User: Which surface of the bacterial phosphocarrier protein HPr does this nanobody cover?

Target: MRCVDLRIVNKLGLHARASSKFIQVARQFRCNIEIGVRDGELVDAKGILNLLTLAAGKGTVLTLRVNGEDEEDALEALKSIIADRFGEAE

Starting binder: EVQLVESGGGLVQPGGSLRLSCAASGSTVSSNVNAWYRQAPGKGRELVAGITRRGSTEYADSVKGRFTISRDNAKNTLYLQMNSLRPEDTAVYYCAFVLFDDDDGYVRRYWGQGTLVTVSS

Reply: It covers a largely hydrophobic patch: the target's helical stretch from Ile48 to Leu54, and nearby loops carrying Leu14, His15 and Ala55. Numbering is sequential along each chain, with no antibody scheme. Every structure, gain and loss described here is a computational estimate, not a measurement.

User: Do I51N, V98T and V107Y together improve the binder's predicted affinity?

Reply: No, predicted affinity drops sharply. In CDR3, Val98 rests against target Ala55, and Val107 against target Ala55 and Gly57, while CDR2's Ile51 grazes target Leu49. The variant has no reliable placement. Added polarity or bulk may be responsible, but no single substitution can be blamed.

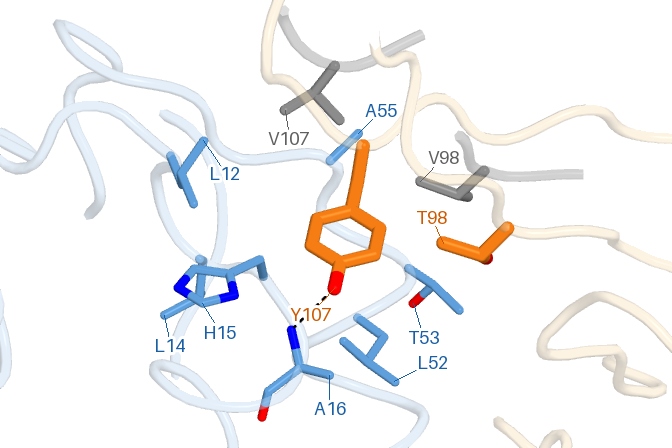
V107Y and V98T near target Leu52, Thr53 and Ala55, with old side chains gray, new ones orange and target residues blue. Throughout, dashed lines are the polar contacts of just the one model drawn; some don't hold up in repeat predictions, and the text doesn't count them.

User: Should the T52W, F100G variant be expected to bind worse than the start?

Reply: Yes, far worse, by prediction. Binder Thr52 lies against target Leu49, and binder Phe100 against target Leu14, His15 and Leu52. No dependable pose remains. Tryptophan may crowd one site while glycine empties the other.

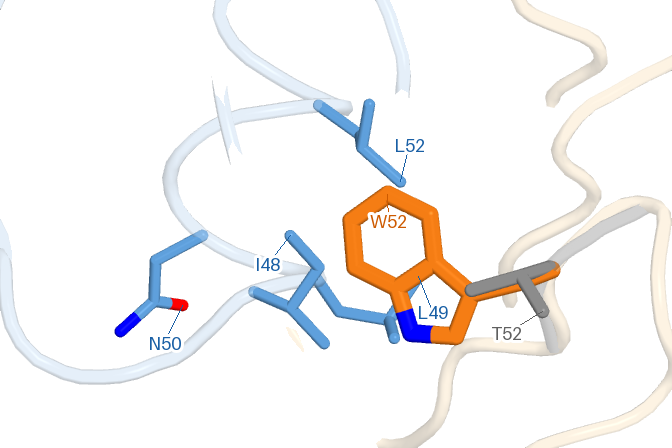
T52W laid onto the earlier pose, beside target Ile48, Leu49, Asn50 and Leu52.

User: With D102P, is modelled binding tightened or loosened?

Reply: Greatly loosened, in the model. Binder Asp102 only brushes target Leu12, yet the variant cannot be placed with confidence. So slight a contact explains little; proline may restrict the shape of CDR3.

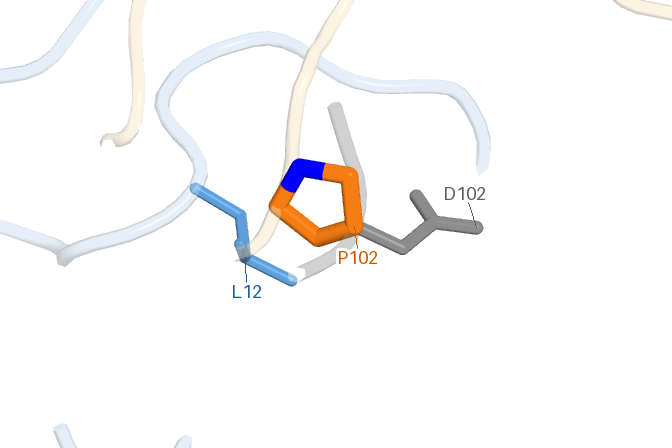
D102P overlaid on the earlier pose, near target Leu12.

User: Is predicted binding impaired by T52M?

Reply: Yes, it is predicted to be impaired. The binder's compact threonine fits against target Leu49, whereas methionine leaves the pose uncertain. Although methionine is hydrophobic like that surface, its length probably fits poorly.

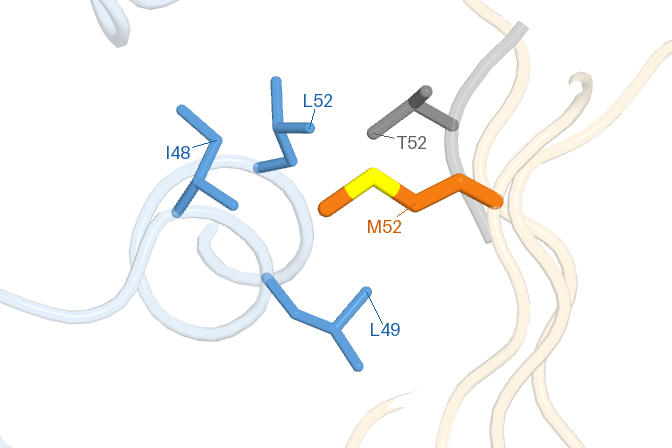
T52M beside target Ile48, Leu49 and Leu52.

User: Do F100G and R109S improve computed affinity?

Reply: No, computed affinity drops. Glycine gives up binder Phe100's contacts. Binder Arg109 hydrogen-bonds to the backbone of target Thr53 and Leu54 and leans on Ala55; serine reaches only Thr53. The pose shifts: binder Tyr37 and Val98 settle against target Thr53 and binder Val107 meets target His15, but binder Thr52 leaves target Leu49. The new contacts apparently fail to compensate.

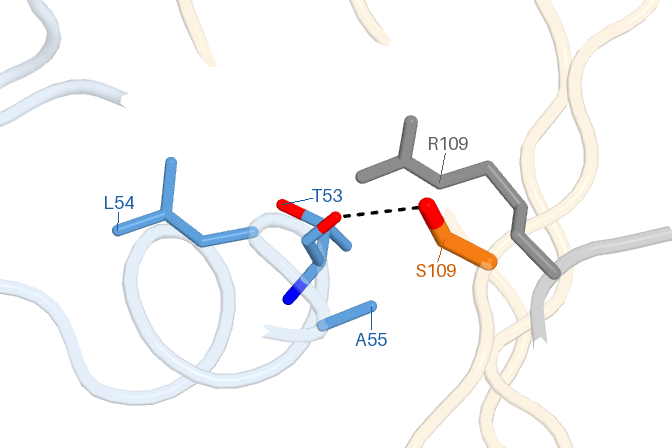
R109S beside target Thr53, Leu54 and Ala55.

User: Is the T57I variant expected to bind worse than the start?

Reply: No, it is expected to bind better. Neither threonine nor isoleucine at this CDR2 position keeps contact with the target, so the contacts don't explain the gain. T57I is carried forward in the best design so far.

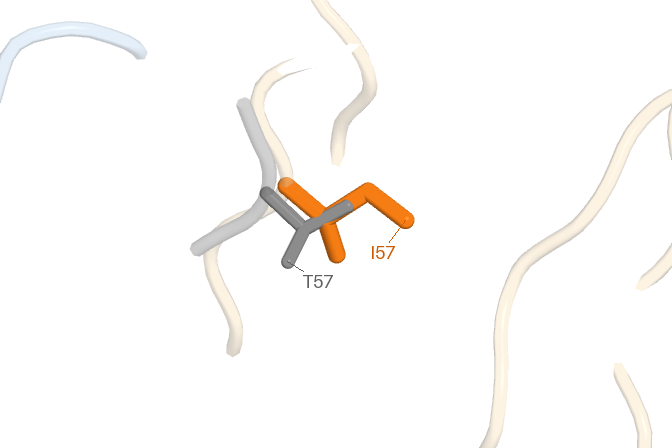
T57I, with no target residue close enough to draw.

User: With G50N and S56D added, is predicted binding tighter or looser?

Reply: Much looser, the prediction suggests. Both CDR2 residues skim target Leu49, and the variant finds no convincing pose. Polar and charged groups may be poor neighbours for that leucine, and asparagine needs room that glycine doesn't.

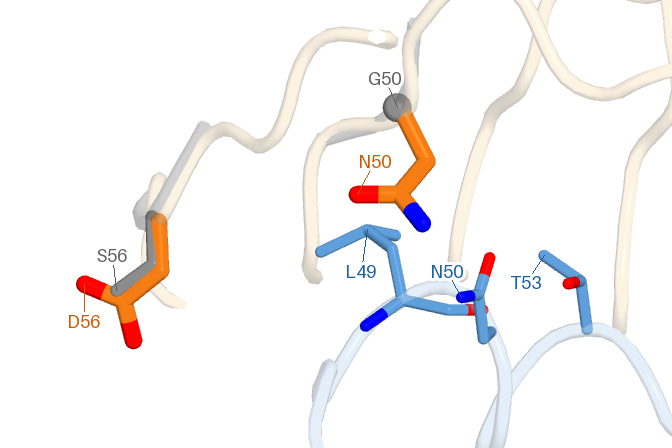
S56D and G50N laid onto the earlier pose, near target Leu49, Asn50 and Thr53.

User: Is modelled binding impaired by I51Q with D104A?

Reply: Yes, severely, in the model. Binder Ile51 lightly touches target Leu49, as binder Asp104 does target Lys11; afterwards the placement is unreliable. As in the first round, a polar replacement for Ile51 may unsettle CDR2, though neither round isolates it.

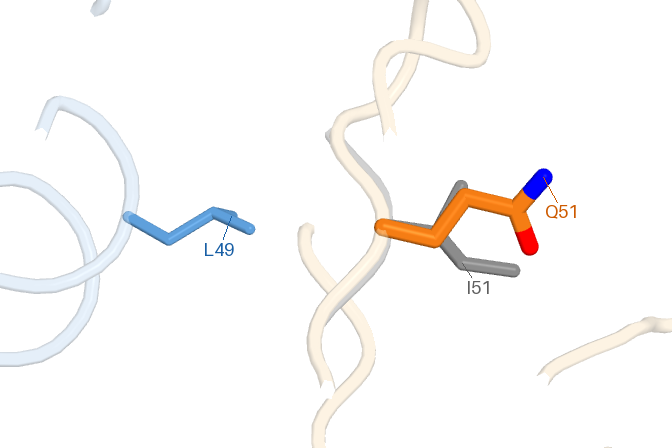
I51Q beside target Leu49.

User: Do F100L, D102N and R109F raise predicted affinity?

Reply: No, predicted affinity falls steeply, with no trustworthy pose. Phenylalanine cannot supply binder Arg109's hydrogen bonds to the target backbone, and leucine may cover target Leu14, His15 and Leu52 less well than a ring. Their effects cannot be separated from that of D102N.

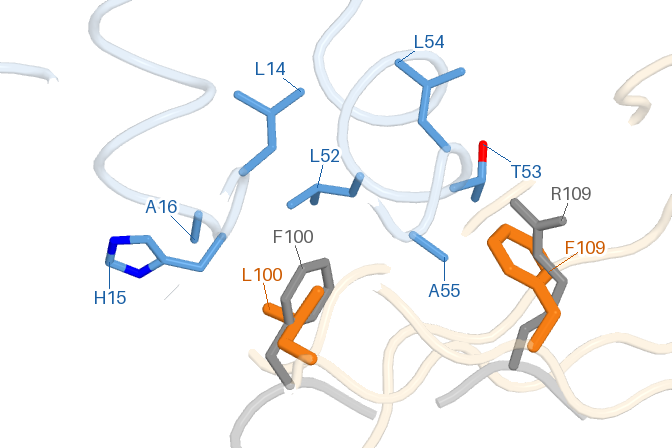
R109F and F100L overlaid on the earlier pose, near target Leu14, His15 and Leu52 through Ala55.

User: Should D103E with R108A be expected to bind worse than the best design so far?

Reply: Yes, far worse, as computed. Binder Asp103 makes a backbone hydrogen bond with target Lys11, while binder Arg108 has no lasting target contact. The variant's pose is uncertain, which these contacts don't explain.

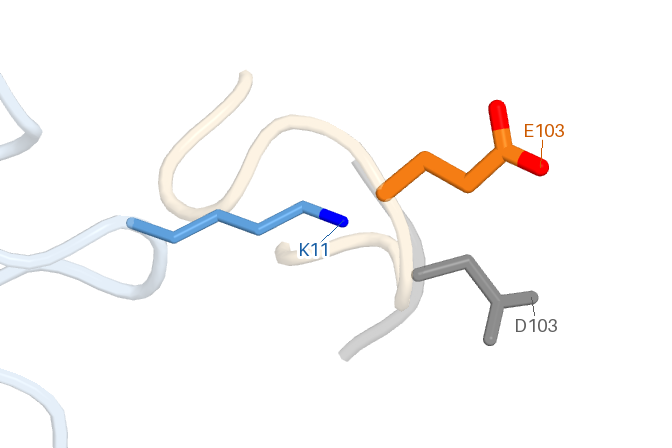
D103E beside target Lys11.

User: With S56T and D103E, is modelled binding tightened or loosened?

Reply: Tightened, according to the model. Binder Thr56 grazes target Ile48 as well as Leu49, and binder Glu103 keeps the backbone hydrogen bond to target Lys11. Threonine's extra methyl may suit that hydrophobic edge, but the gain belongs to the pair. Both carry forward alongside T57I.

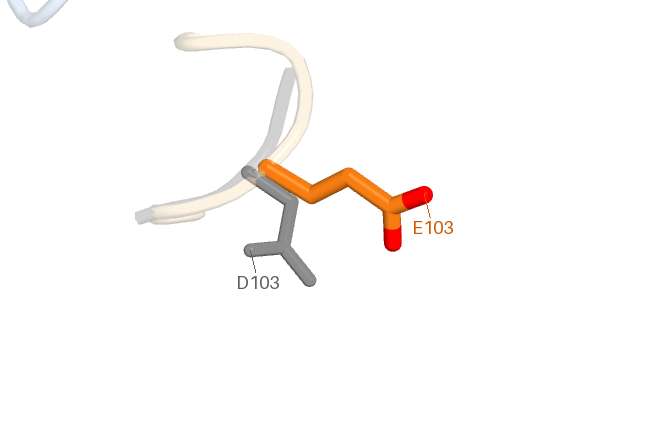
D103E, with no target residue near enough to show.

User: Is predicted binding impaired by D104Q, G105R and R109K?

Reply: Yes, the predicted loss is large. Binder Asp104 and Gly105 brush target Lys11, with the glycine also near target Leu12, and the variant has no settled pose. Arginine might crowd the loop or repel that lysine, while Lys109 may imperfectly replace the binder's arginine.

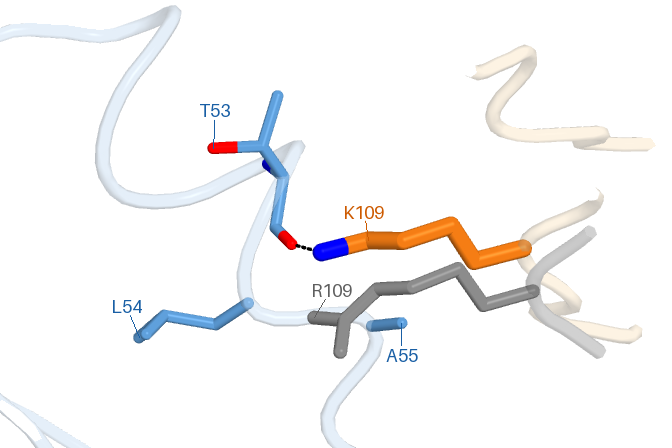
R109K beside target Thr53, Leu54 and Ala55.

User: Does computed affinity improve with G50V, F100H and R109N?

Reply: No, computed affinity drops heavily, and no reliable placement emerges. Valine adds bulk beside target Leu49, histidine brings polarity to target Leu14 and Leu52, and asparagine is probably too short for arginine's hydrogen bonds. Any of these could contribute.

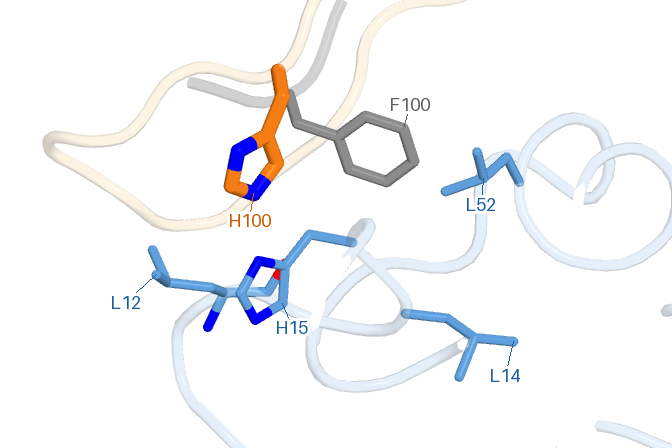
F100H laid onto the earlier pose, near target Leu12, Leu14, His15 and Leu52.

User: Is the T52S, T56S, R109K variant predicted to bind worse than the best design so far?

Reply: Yes, it is predicted to be far worse. Binder Thr52 sits against target Leu49 and Leu52, which serine merely skims, and binder Ser56 has no stable contact. Binder Lys109 retains target Thr53 and Ala55 but loses the hydrogen bond to Leu54. Conservative substitutions seem to add up here.

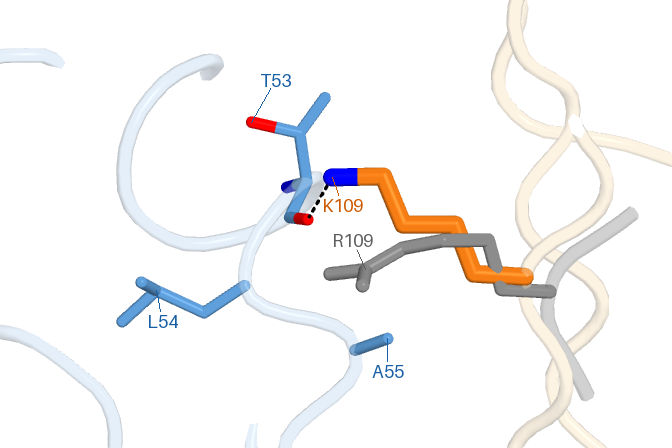
R109K near target Thr53, Leu54 and Ala55.

User: Do S31R and R54E tighten or loosen modelled binding?

Reply: They loosen it, in the model. Position 31, in CDR1, makes no persistent contact with either side chain, while binder Glu54 gains a faint touch on target Ala16 that arginine lacks. The contacts offer no clear reason for the loss.

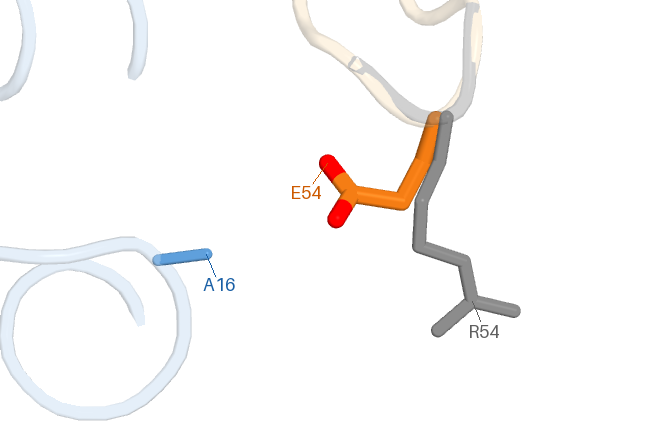
R54E beside target Ala16.

User: Is computed binding impaired by T52M, F100Y and R109F?

Reply: Yes, computed binding is badly impaired, and the pose is unresolved. Methionine is already unfavorable alone, and phenylalanine removes the side-chain donors facing target Thr53 and Leu54. What tyrosine's hydroxyl does near target His15 remains unclear.

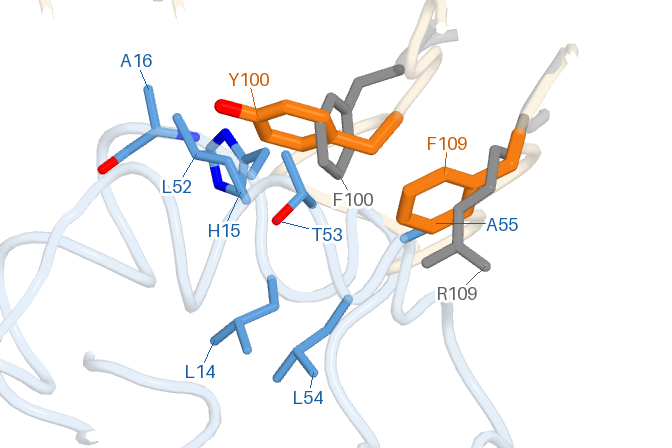
F100Y and R109F overlaid on the earlier pose, near target Leu14, His15 and Leu52 through Ala55.

User: Do R54E, D104S and R108A improve predicted affinity?

Reply: Yes, predicted affinity improves, and all three carry forward. Binder Glu54 grazes target Ala16, binder Ser104 brushes target Lys11 as aspartate does, and binder position 108 still has no steady partner. These contacts don't account for the gain. R54E and R108A also occur in losing combinations, so their effects may depend on the accompanying substitutions.

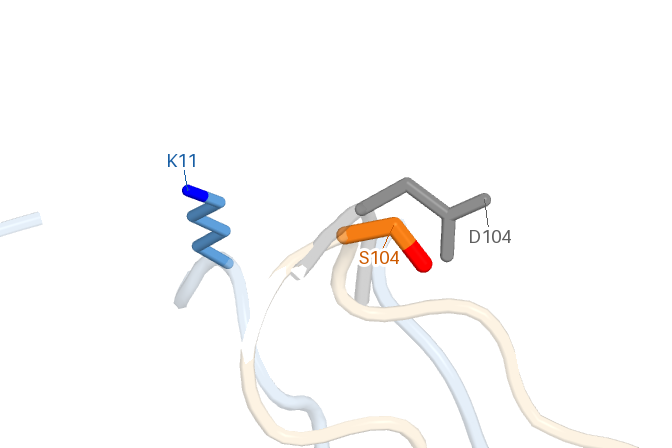
D104S beside target Lys11.

User: Should I51P, F100Y and S104T be expected to weaken that design's binding?

Reply: Yes, binding is expected to be far weaker. Binder Ile51 and Ser104 lightly touch target Leu49 and Lys11 respectively, and the variant has no credible pose. Proline may distort the strand entering CDR2, and tyrosine may not fit binder Phe100's hydrophobic site.

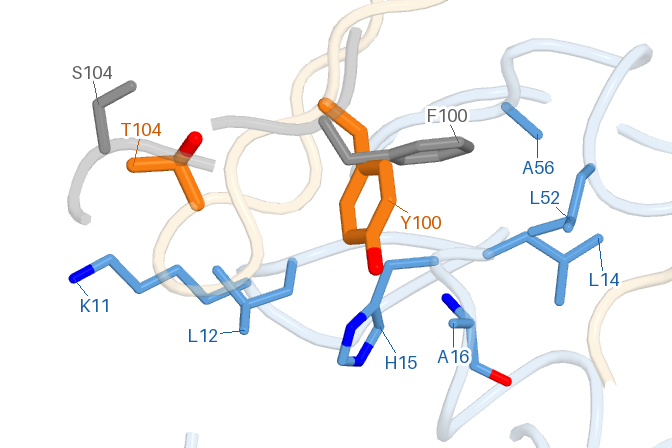
F100Y and S104T laid onto the earlier pose, near target Lys11, Leu14, His15 and Leu52.

User: With T52Y, is predicted binding tightened or loosened?

Reply: Greatly loosened, by prediction. Binder Thr52 now nestles among target Ile48, Leu49 and Leu52, and tyrosine leaves no dependable placement. Like the methionine and tryptophan variants, this suggests too little room for a large side chain.

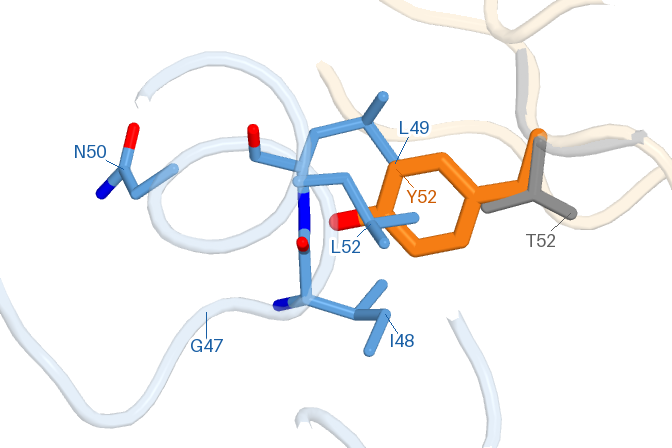
T52Y overlaid on the earlier pose, beside target Ile48, Leu49 and Leu52.

User: Which design is best overall?

Reply: The one carrying R54E, S56T, T57I, D103E, D104S and R108A. It is predicted to bind far better than the start, with a confidently modelled interface.

Final binder: EVQLVESGGGLVQPGGSLRLSCAASGSTVSSNVNAWYRQAPGKGRELVAGITREGTIEYADSVKGRFTISRDNAKNTLYLQMNSLRPEDTAVYYCAFVLFDDESGYVARYWGQGTLVTVSS

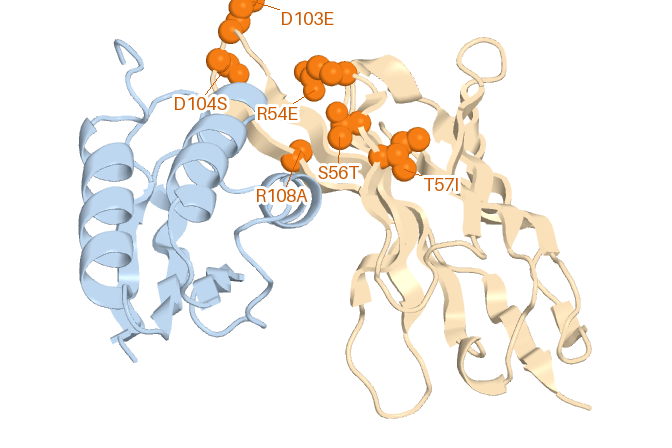
The whole final complex, with the target pale blue, the binder pale orange and side chains that differ from the start as orange spheres.

User: What does this target want from a binder?

Reply: The predictions favor close-fitting cover of its hydrophobic patch. Binder Thr52 offers a small, branched side chain to target Ile48, Leu49 and Leu52, and binder Phe100 an aromatic ring to target Leu14, His15 and Leu52. Around them, the binder's aliphatic Val33, Leu47, Val98 and Val107 meet target Leu52, Leu49, Ala55 and Gly57.

They also favor keeping the hydrogen bonds: binder Arg109 to the backbone of target Thr53 and Leu54, binder Glu58 to the backbone of target Ile48 and Leu49, binder Tyr37 to target Thr53, and binder Glu103's backbone bond with target Lys11.

They disfavor bulk at binder position 52 and proline at 102. Every variant replacing binder Gly50, Ile51, Phe100 or Arg109 also loses, though always with other substitutions present. The predicted gains come from the rim of the interface and beyond, with the central side chains left intact.